# Mutating an antibody Fv against a muconolactone isomerase domain-containing protein

Target, from Actinomycetes: MPTFMVIATFDPETDLPQMKSVIAEEVAQVKVLQGEGRLTSLHISSARGTVFLGILAEDAAEAQATVQTLPMAKWWAIDVYPTDQPPA

Starting Fv, numbered sequentially along each chain: VH: EVQLVESGAEVKKPGSSVKVSCMASGGSLSNYAISWVRQAPGQGLEWMGGIYHGRGKTNYAQKFQGRVTITADASTSTVYMELSSLRSEDTAVYYCARNFGRIDIGSISAALDVWGQGTTVTVSS VL: QSALTQPASLSGSPGQSITISCSGSSSDIGDYGVVSWYQQHPGKAPKLIIYDVSKRPSGVSDRLSGSKSGTTASLTISGLQAEDEADYYCSSSLSKLKAVFGGGTKLTVL

Predicted complex (target, then binder):
Amino acid sequence: MPTFMVIATFDPETDLPQMKSVIAEEVAQVKVLQGEGRLTSLHISSARGTVFLGILAEDAAEAQATVQTLPMAKWWAIDVYPTDQPPA
Amino acid sequence: EVQLVESGAEVKKPGSSVKVSCMASGGSLSNYAISWVRQAPGQGLEWMGGIYHGRGKTNYAQKFQGRVTITADASTSTVYMELSSLRSEDTAVYYCARNFGRIDIGSISAALDVWGQGTTVTVSS
Amino acid sequence: QSALTQPASLSGSPGQSITISCSGSSSDIGDYGVVSWYQQHPGKAPKLIIYDVSKRPSGVSDRLSGSKSGTTASLTISGLQAEDEADYYCSSSLSKLKAVFGGGTKLTVL
Repeated sequence: MPTFMVIATFDPETDLPQMKSVIAEEVAQVKVLQGEGRLTSLHISSARGTVFLGILAEDAAEAQATVQTLPMAKWWAIDVYPTDQPPA
Repeated sequence: EVQLVESGAEVKKPGSSVKVSCMASGGSLSNYAISWVRQAPGQGLEWMGGIYHGRGKTNYAQKFQGRVTITADASTSTVYMELSSLRSEDTAVYYCARNFGRIDIGSISAALDVWGQGTTVTVSS
Repeated sequence: QSALTQPASLSGSPGQSITISCSGSSSDIGDYGVVSWYQQHPGKAPKLIIYDVSKRPSGVSDRLSGSKSGTTASLTISGLQAEDEADYYCSSSLSKLKAVFGGGTKLTVL
């Protein structure tokens, strides 16, 4: 099953109190996806409002749908990248 | 460490315009918002507007909409604020400030963490 | 863009604790407000002293603390010292490109 790199970027006009209100749900859902093995890596550039997610999925549509289960995803501009292993 | 250096004091006549610059040194502004905040003599702080340097996106307080324009020059790490149709009530110290925001799984924050020294603008006949 | 309300002035004696209030709407402060505090000495630019309600930047004394209850944020200064004499402003960040300020509180140390 391939790994997708998902890059999620927050708009600078995003309502901060509303986003803050879903932090507990976001943290819980991250743990669910990690426990299921669907979220394989998570990196955050906090100052730049950018989240990098490694997603194990059958295709790009499933990778995007997986990320969209996160409560904060409604504020993200989402880009999905298929990844390849580097040559041995 | 980032420092913000503003242009020098200005004396202006009513009806004219002023353009204040804010230059970053010791770092880049490309992924930060810069706010402009003014303070009239003996008064409090008043947020005027801001720009997200990397995308040129701006937002202005309604009070200043139509009179304020905030722009950025990425090649010089400089942000500009221009206020037009000046009145005596616009006499104030004008600060630029960096909005350092953290958005991560466990926290959301935004605050003005680095401030320029302030630019005094005096509007008088 | 709602106004935040602070007392215009407060005073305290050296060694006391003082609390400065900042009241606003539920959208500006409420349960999920993103609140910061700034200290301004005469003739100087404001300095960030508290962010995200209760967090201190590096180099800010632990005598300064922030809290929030309901629609009121509070800044507490314990062990009051002469250097704490300044103007204090609360602010609510609605987005990275939108903030509102309180009217400011002049703190006098007697």

All structures and binding outcomes here are computed, not measured.

## Trial 1: heavy I105A/light Y32S/light S95A

When heavy I105A/light Y32S/light S95A is introduced into the starting baseline, predicted binding is greatly weakened. Heavy I105 originally rests on target I44, light Y32 on target P17, K20 and S21, and light S95 on target E13. Shrinking all three probably removes too much contact surface, though the variant has no reliable pose to inspect.

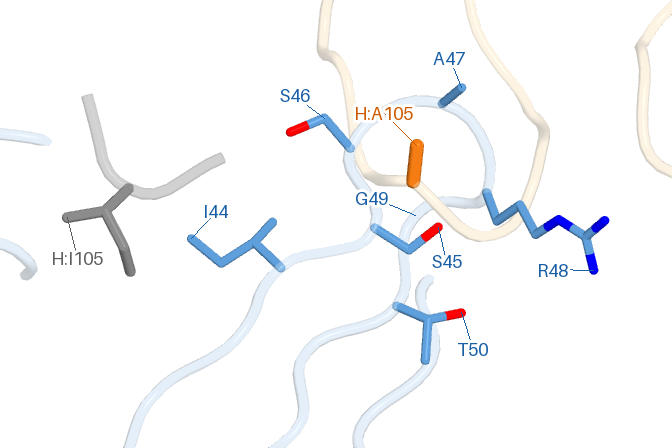
Heavy I105A overlaid on the baseline pose near target I44, with the old side chain gray, the new one orange and the target blue. Throughout, dashed lines are the polar contacts of just the one model drawn; only those that persist from model to model count as bonds in the text.

## Trial 2: heavy I108E/light L94F/light L97R

The heavy I108E/light L94F/light L97R form is predicted to grip the target far less tightly. In the baseline, heavy I108 lies against target L16, M19, K20 and I23, light L94 makes a backbone hydrogen bond with target L16, and light L97 touches target P12. No dependable pose emerges, but two new charges plausibly suit these largely nonpolar contacts poorly.

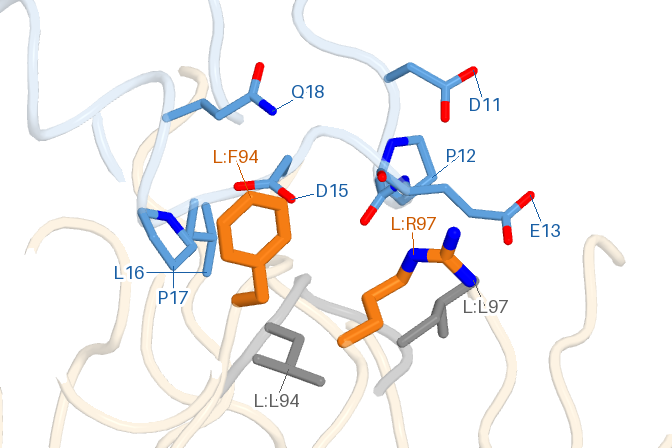
Light L94F/L97R overlaid on the baseline pose near target P12 and L16.

## Trial 3: heavy N31E/heavy I103N/light D52W

Following heavy N31E/heavy I103N/light D52W, modelled binding is much weaker. The pose is uncertain, so we reason from the old contacts. Heavy I103, which packs against target F10 and M19, turns polar, and light D52 gives up the charge that pairs with target K20. Both could outweigh any benefit from a glutamate at heavy 31, beside target R48.

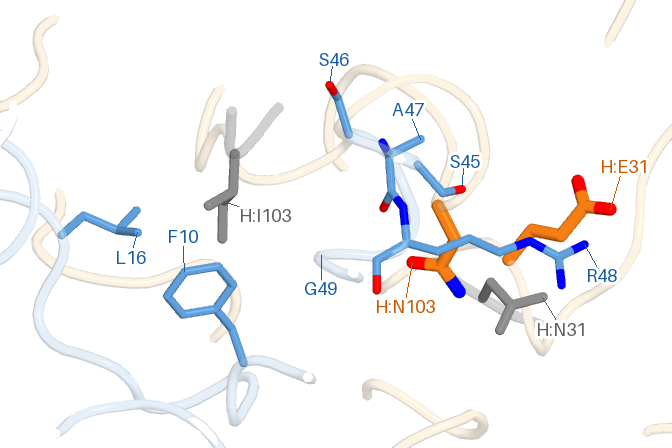
Heavy I103N/N31E overlaid on the baseline pose near target F10, S46 and R48.

## Trial 4: heavy D104S

Predicted affinity following heavy D104S increases, making this variant the baseline. The aspartate packs against target I44 and hydrogen-bonds to target S46, whereas serine only grazes them and target M19. Light K96 also loses its packing on target P12. Lost contacts cannot explain a gain; perhaps a charge beside nonpolar target I44 costs more than its hydrogen bond repays.

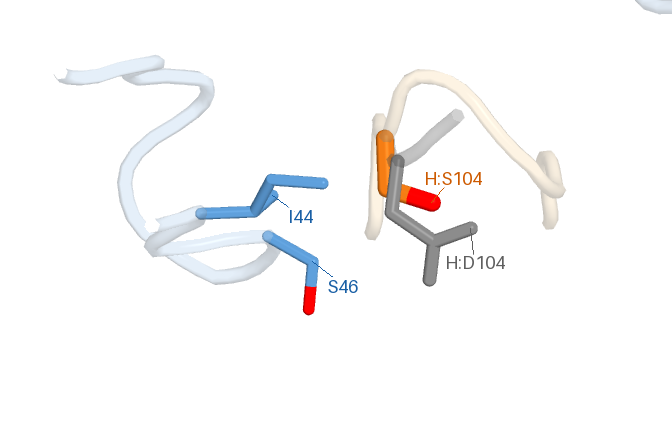
Heavy D104S beside target I44 and S46.

## Trial 5: heavy G101Q/heavy S109Y/light V34L

The predicted affinity of heavy G101Q/heavy S109Y/light V34L comes out behind the baseline. Heavy 101 still only brushes target S46 and A47, and heavy 109 makes no lasting contact. Light L34 adds target P17 to its contact with L16, but neighboring light G33 loses its backbone hydrogen bond to target K20, a possible cost.

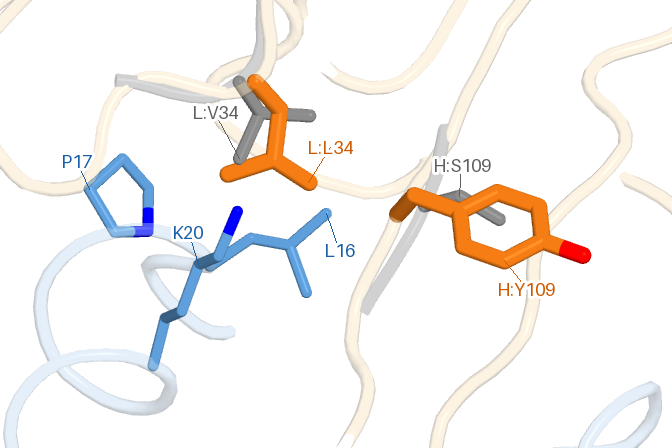
Light V34L/heavy S109Y with target L16, P17 and K20.

## Trial 6: heavy Y52W/light D52Y/light S95M

Here's what heavy Y52W/light D52Y/light S95M does: it sharply lowers predicted affinity. The larger side chains may crowd target P12 and E13, where heavy Y52 and light S95 respectively sit, although no trustworthy pose confirms this. As in trial 3, an aromatic replaces light D52, sacrificing the salt bridge to target K20.

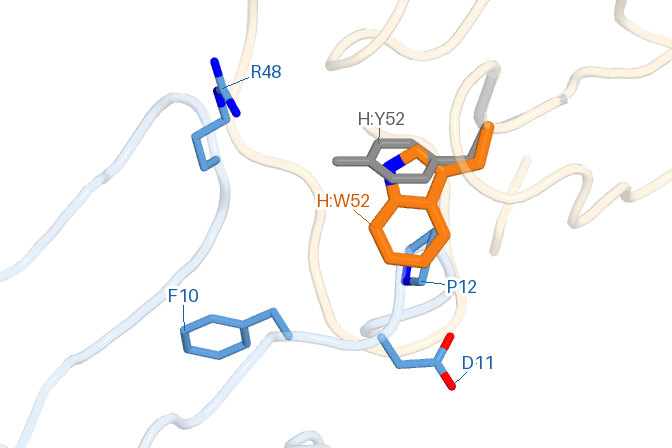
Heavy Y52W overlaid on the baseline pose near target P12.

## Trial 7: heavy Y52F/light Y32R/light S93A

When heavy Y52F/light Y32R/light S93A enters the baseline, predicted binding is weakened. All three positions keep their partners: heavy 52 on target P12, light 32 on target P17, K20 and S21, and light 93 faintly on target L16 and P17. Chemistry may matter instead, since the arginine brings positive charge beside target K20.

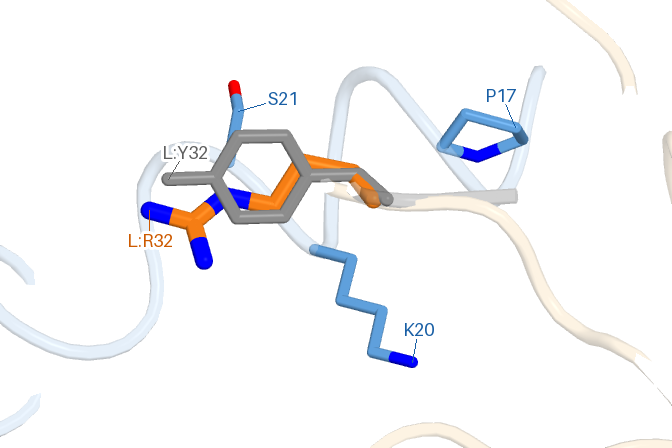
Light Y32R against target P17, K20 and S21.

## Trial 8: heavy Y52N/heavy I103Y/light S95G

The heavy Y52N/heavy I103Y/light S95G form is expected to grip far less tightly. Heavy Y103 reaches target I44, V51 and M72 and hydrogen-bonds to target E26, but the whole pose shifts. Heavy 52 leaves target P12, light 95 loosens from target E13, and heavy K57 loses its salt bridge to that glutamate. The new contacts apparently cannot repay these losses.

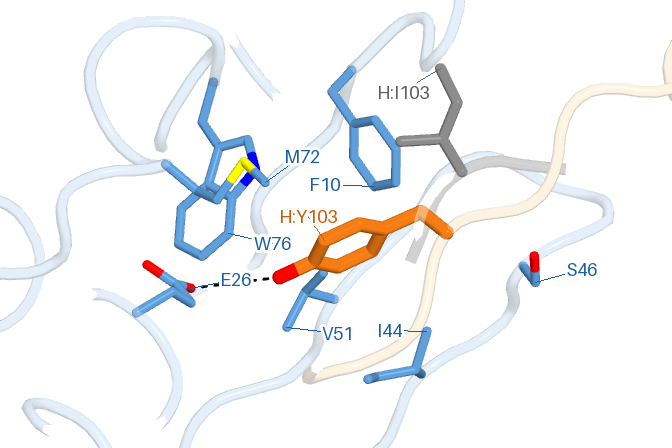
Heavy I103Y among target F10, E26, I44, V51 and M72.

## Trial 9: heavy S30N

Following heavy S30N, the Fv is predicted to bind about as strongly as before. Neither side chain makes steady contact with the target, which likely explains the indifference. The baseline keeps serine.

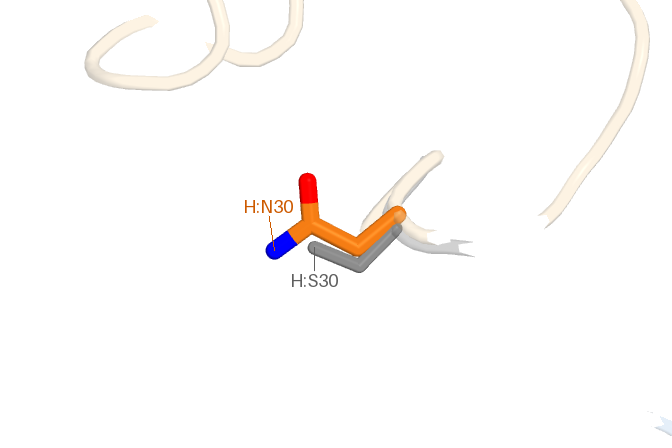
Heavy S30N, with no target residue near enough to draw.

## Trial 10: heavy S104D/light S93G/light L94M

Computed affinity following heavy S104D/light S93G/light L94M decreases. Light 93 remains marginal, and light 94 keeps its backbone hydrogen bond with target L16. Heavy 104 regains its aspartate and packs against target I44 and S46. Trial 4 makes this reversal the leading suspect, though the light mutations may contribute.

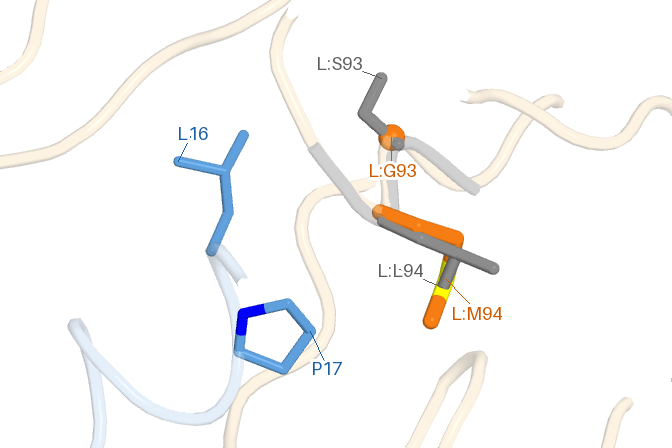
Light L94M/S93G near target L16 and P17.

## Trial 11: heavy S30N/heavy I108Y/light K96L

The predicted affinity of heavy S30N/heavy I108Y/light K96L comes out ahead, and all three mutations join the baseline. Light L96 keeps the backbone hydrogen bond with target P12 and adds packing on its ring, a natural partner for leucine. Heavy 108 narrows from target L16, M19 and K20 to M19 alone, while heavy R55 gains contacts with target T9 and F10. Heavy S30N, neutral alone, still makes no steady contact, so the gain probably involves one or both of the others.

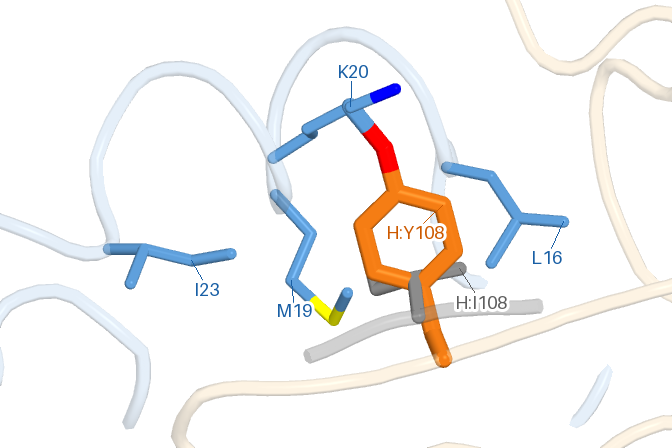
Heavy I108Y near target L16, M19, K20 and I23.

## Trial 12: heavy G101Q

Heavy G101Q keeps predicted affinity essentially unchanged. Where glycine only skims the target, glutamine packs on target A47 and hydrogen-bonds to its backbone, and heavy I103 gains contacts with target I44 and S46. Added contacts need not yield a net gain, and the baseline stands.

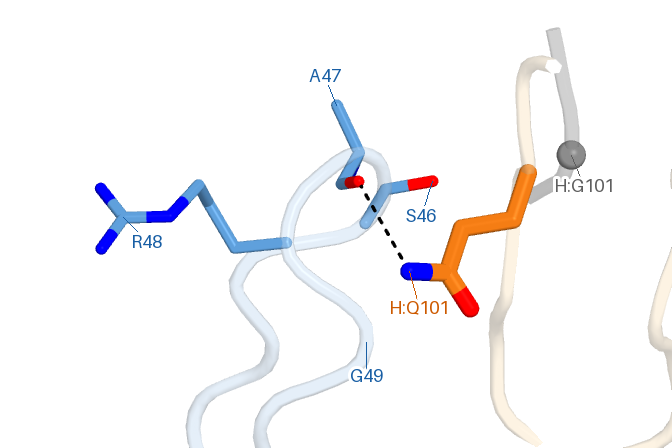
Heavy G101Q beside target S46 and A47.

## Trial 13: heavy G101Q/heavy R102I/light D28Y

With heavy G101Q/heavy R102I/light D28Y introduced, predicted binding is left about the same, so the baseline stays. The glutamine now hydrogen-bonds to the backbone of target S46, heavy 102 largely withdraws from that serine, and light 28 makes no steady contact. The arginine therefore looks dispensable in this combination.

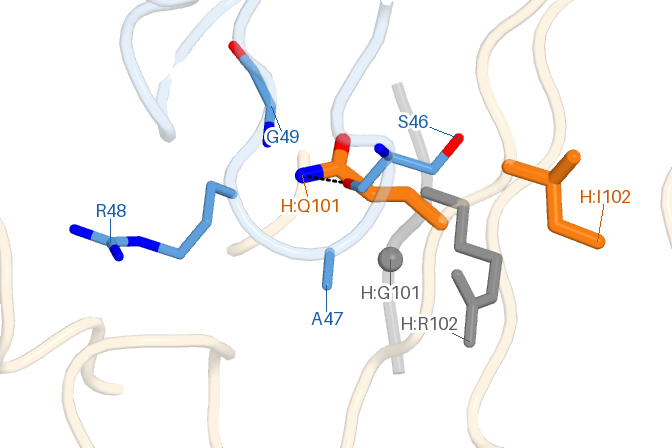
Heavy G101Q/R102I near target S46 and A47.

## Trial 14: heavy S104L/heavy A110F/light L97K

The heavy S104L/heavy A110F/light L97K form grips far less tightly in the prediction, and no credible pose appears. Heavy S104 and A110 only graze target I44/S46 and L16 respectively, yet may lack room to grow. As in trial 2, a positive charge replaces light L97 at target P12.

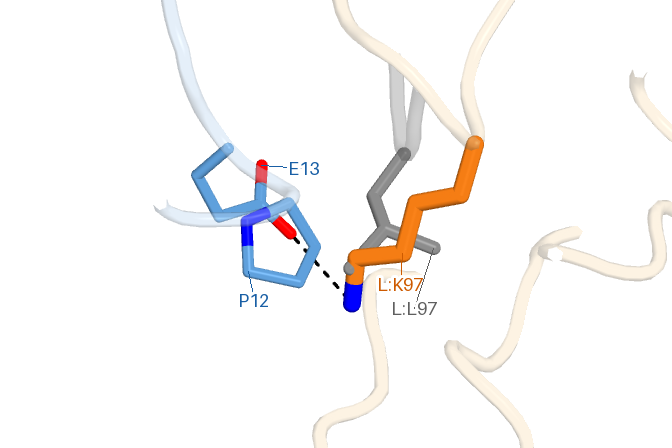
Light L97K overlaid on the baseline pose near target P12 and E13.

## Trial 15: light V34L

Following light V34L, the Fv is predicted to bind more weakly. Valine and leucine both pack on target L16, so the extra bulk finds no new partner here. The contacts do not explain the decline.

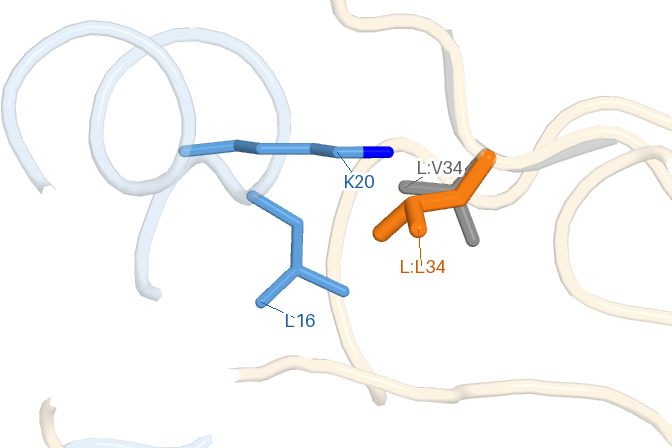
Light V34L near target L16 and K20.

## Trial 16: heavy I103T/heavy I105Y/light S93K

Modelled affinity following heavy I103T/heavy I105Y/light S93K decreases. Heavy Y105 keeps the isoleucine's partners, adds target M72 and W76, and hydrogen-bonds to target E26, while light 93 stays peripheral. Heavy T103 still touches target F10 but loses the backbone pairing with target S46, which may outweigh those gains.

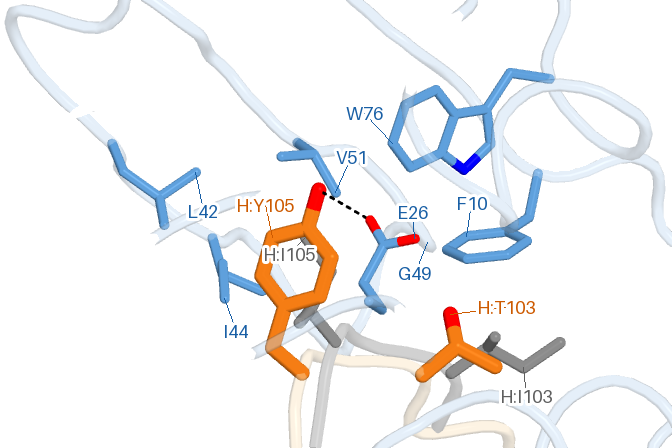
Heavy I105Y/I103T among target F10, E26, L42, I44 and W76.

## Trial 17: heavy G101Q/light V34L/light S93I

The predicted affinity of heavy G101Q/light V34L/light S93I comes out ahead, and this becomes the baseline. Heavy Q101 again engages target A47, light L34 now reaches target K20 as well as L16, and light I93 only brushes target L16 and P17. Alone, heavy G101Q is neutral and light V34L unfavorable, so the gain presumably reflects light S93I or cooperation among the mutations.

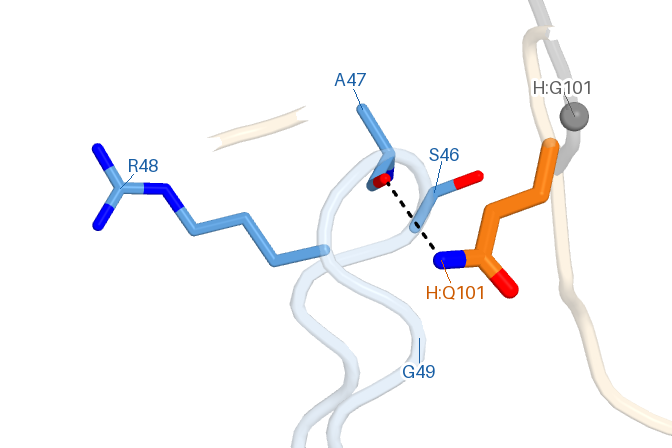
Heavy G101Q next to target S46, A47 and R48.

## What this target wants from a binder

The best design carries heavy S30N/G101Q/D104S/I108Y and light V34L/S93I/K96L, and is predicted to bind far better than the start, with a confidently modelled interface.

Final sequence: VH: EVQLVESGAEVKKPGSSVKVSCMASGGSLNNYAISWVRQAPGQGLEWMGGIYHGRGKTNYAQKFQGRVTITADASTSTVYMELSSLRSEDTAVYYCARNFQRISIGSYSAALDVWGQGTTVTVSS VL: QSALTQPASLSGSPGQSITISCSGSSSDIGDYGLVSWYQQHPGKAPKLIIYDVSKRPSGVSDRLSGSKSGTTASLTISGLQAEDEADYYCSSILSLLKAVFGGGTKLTVL

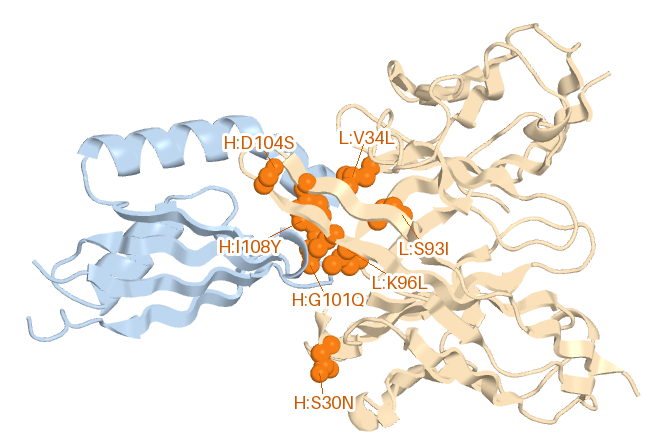
The final complex, with the target pale blue, the binder pale orange and mutated side chains as orange spheres.

The predictions favor a largely hydrophobic heavy CDR3. Heavy I103 packs on target F10 and I44 and pairs with the backbone of target S46, heavy I105 covers target L42 and I44, and heavy Y108 meets target F10, L16 and M19. At heavy 104, small, neutral serine is preferred to aspartate.

Around that core, they favor heavy Y52 and light L96 and L97 on target P12, light Y32 on the target helix from P17 to S21, and acidic light D52 opposite target K20. Backbone hydrogen bonds tie light 94 and 96 to target L16 and P12. Heavy Q101 and light L34 help, if at all, only in combination.

The predictions disfavor charge at nonpolar contacts, polar replacements for heavy I103, aromatics at light 52 and shrinking several contact residues at once. These cautions come mostly from combined mutations, so the blame on any single position remains an inference.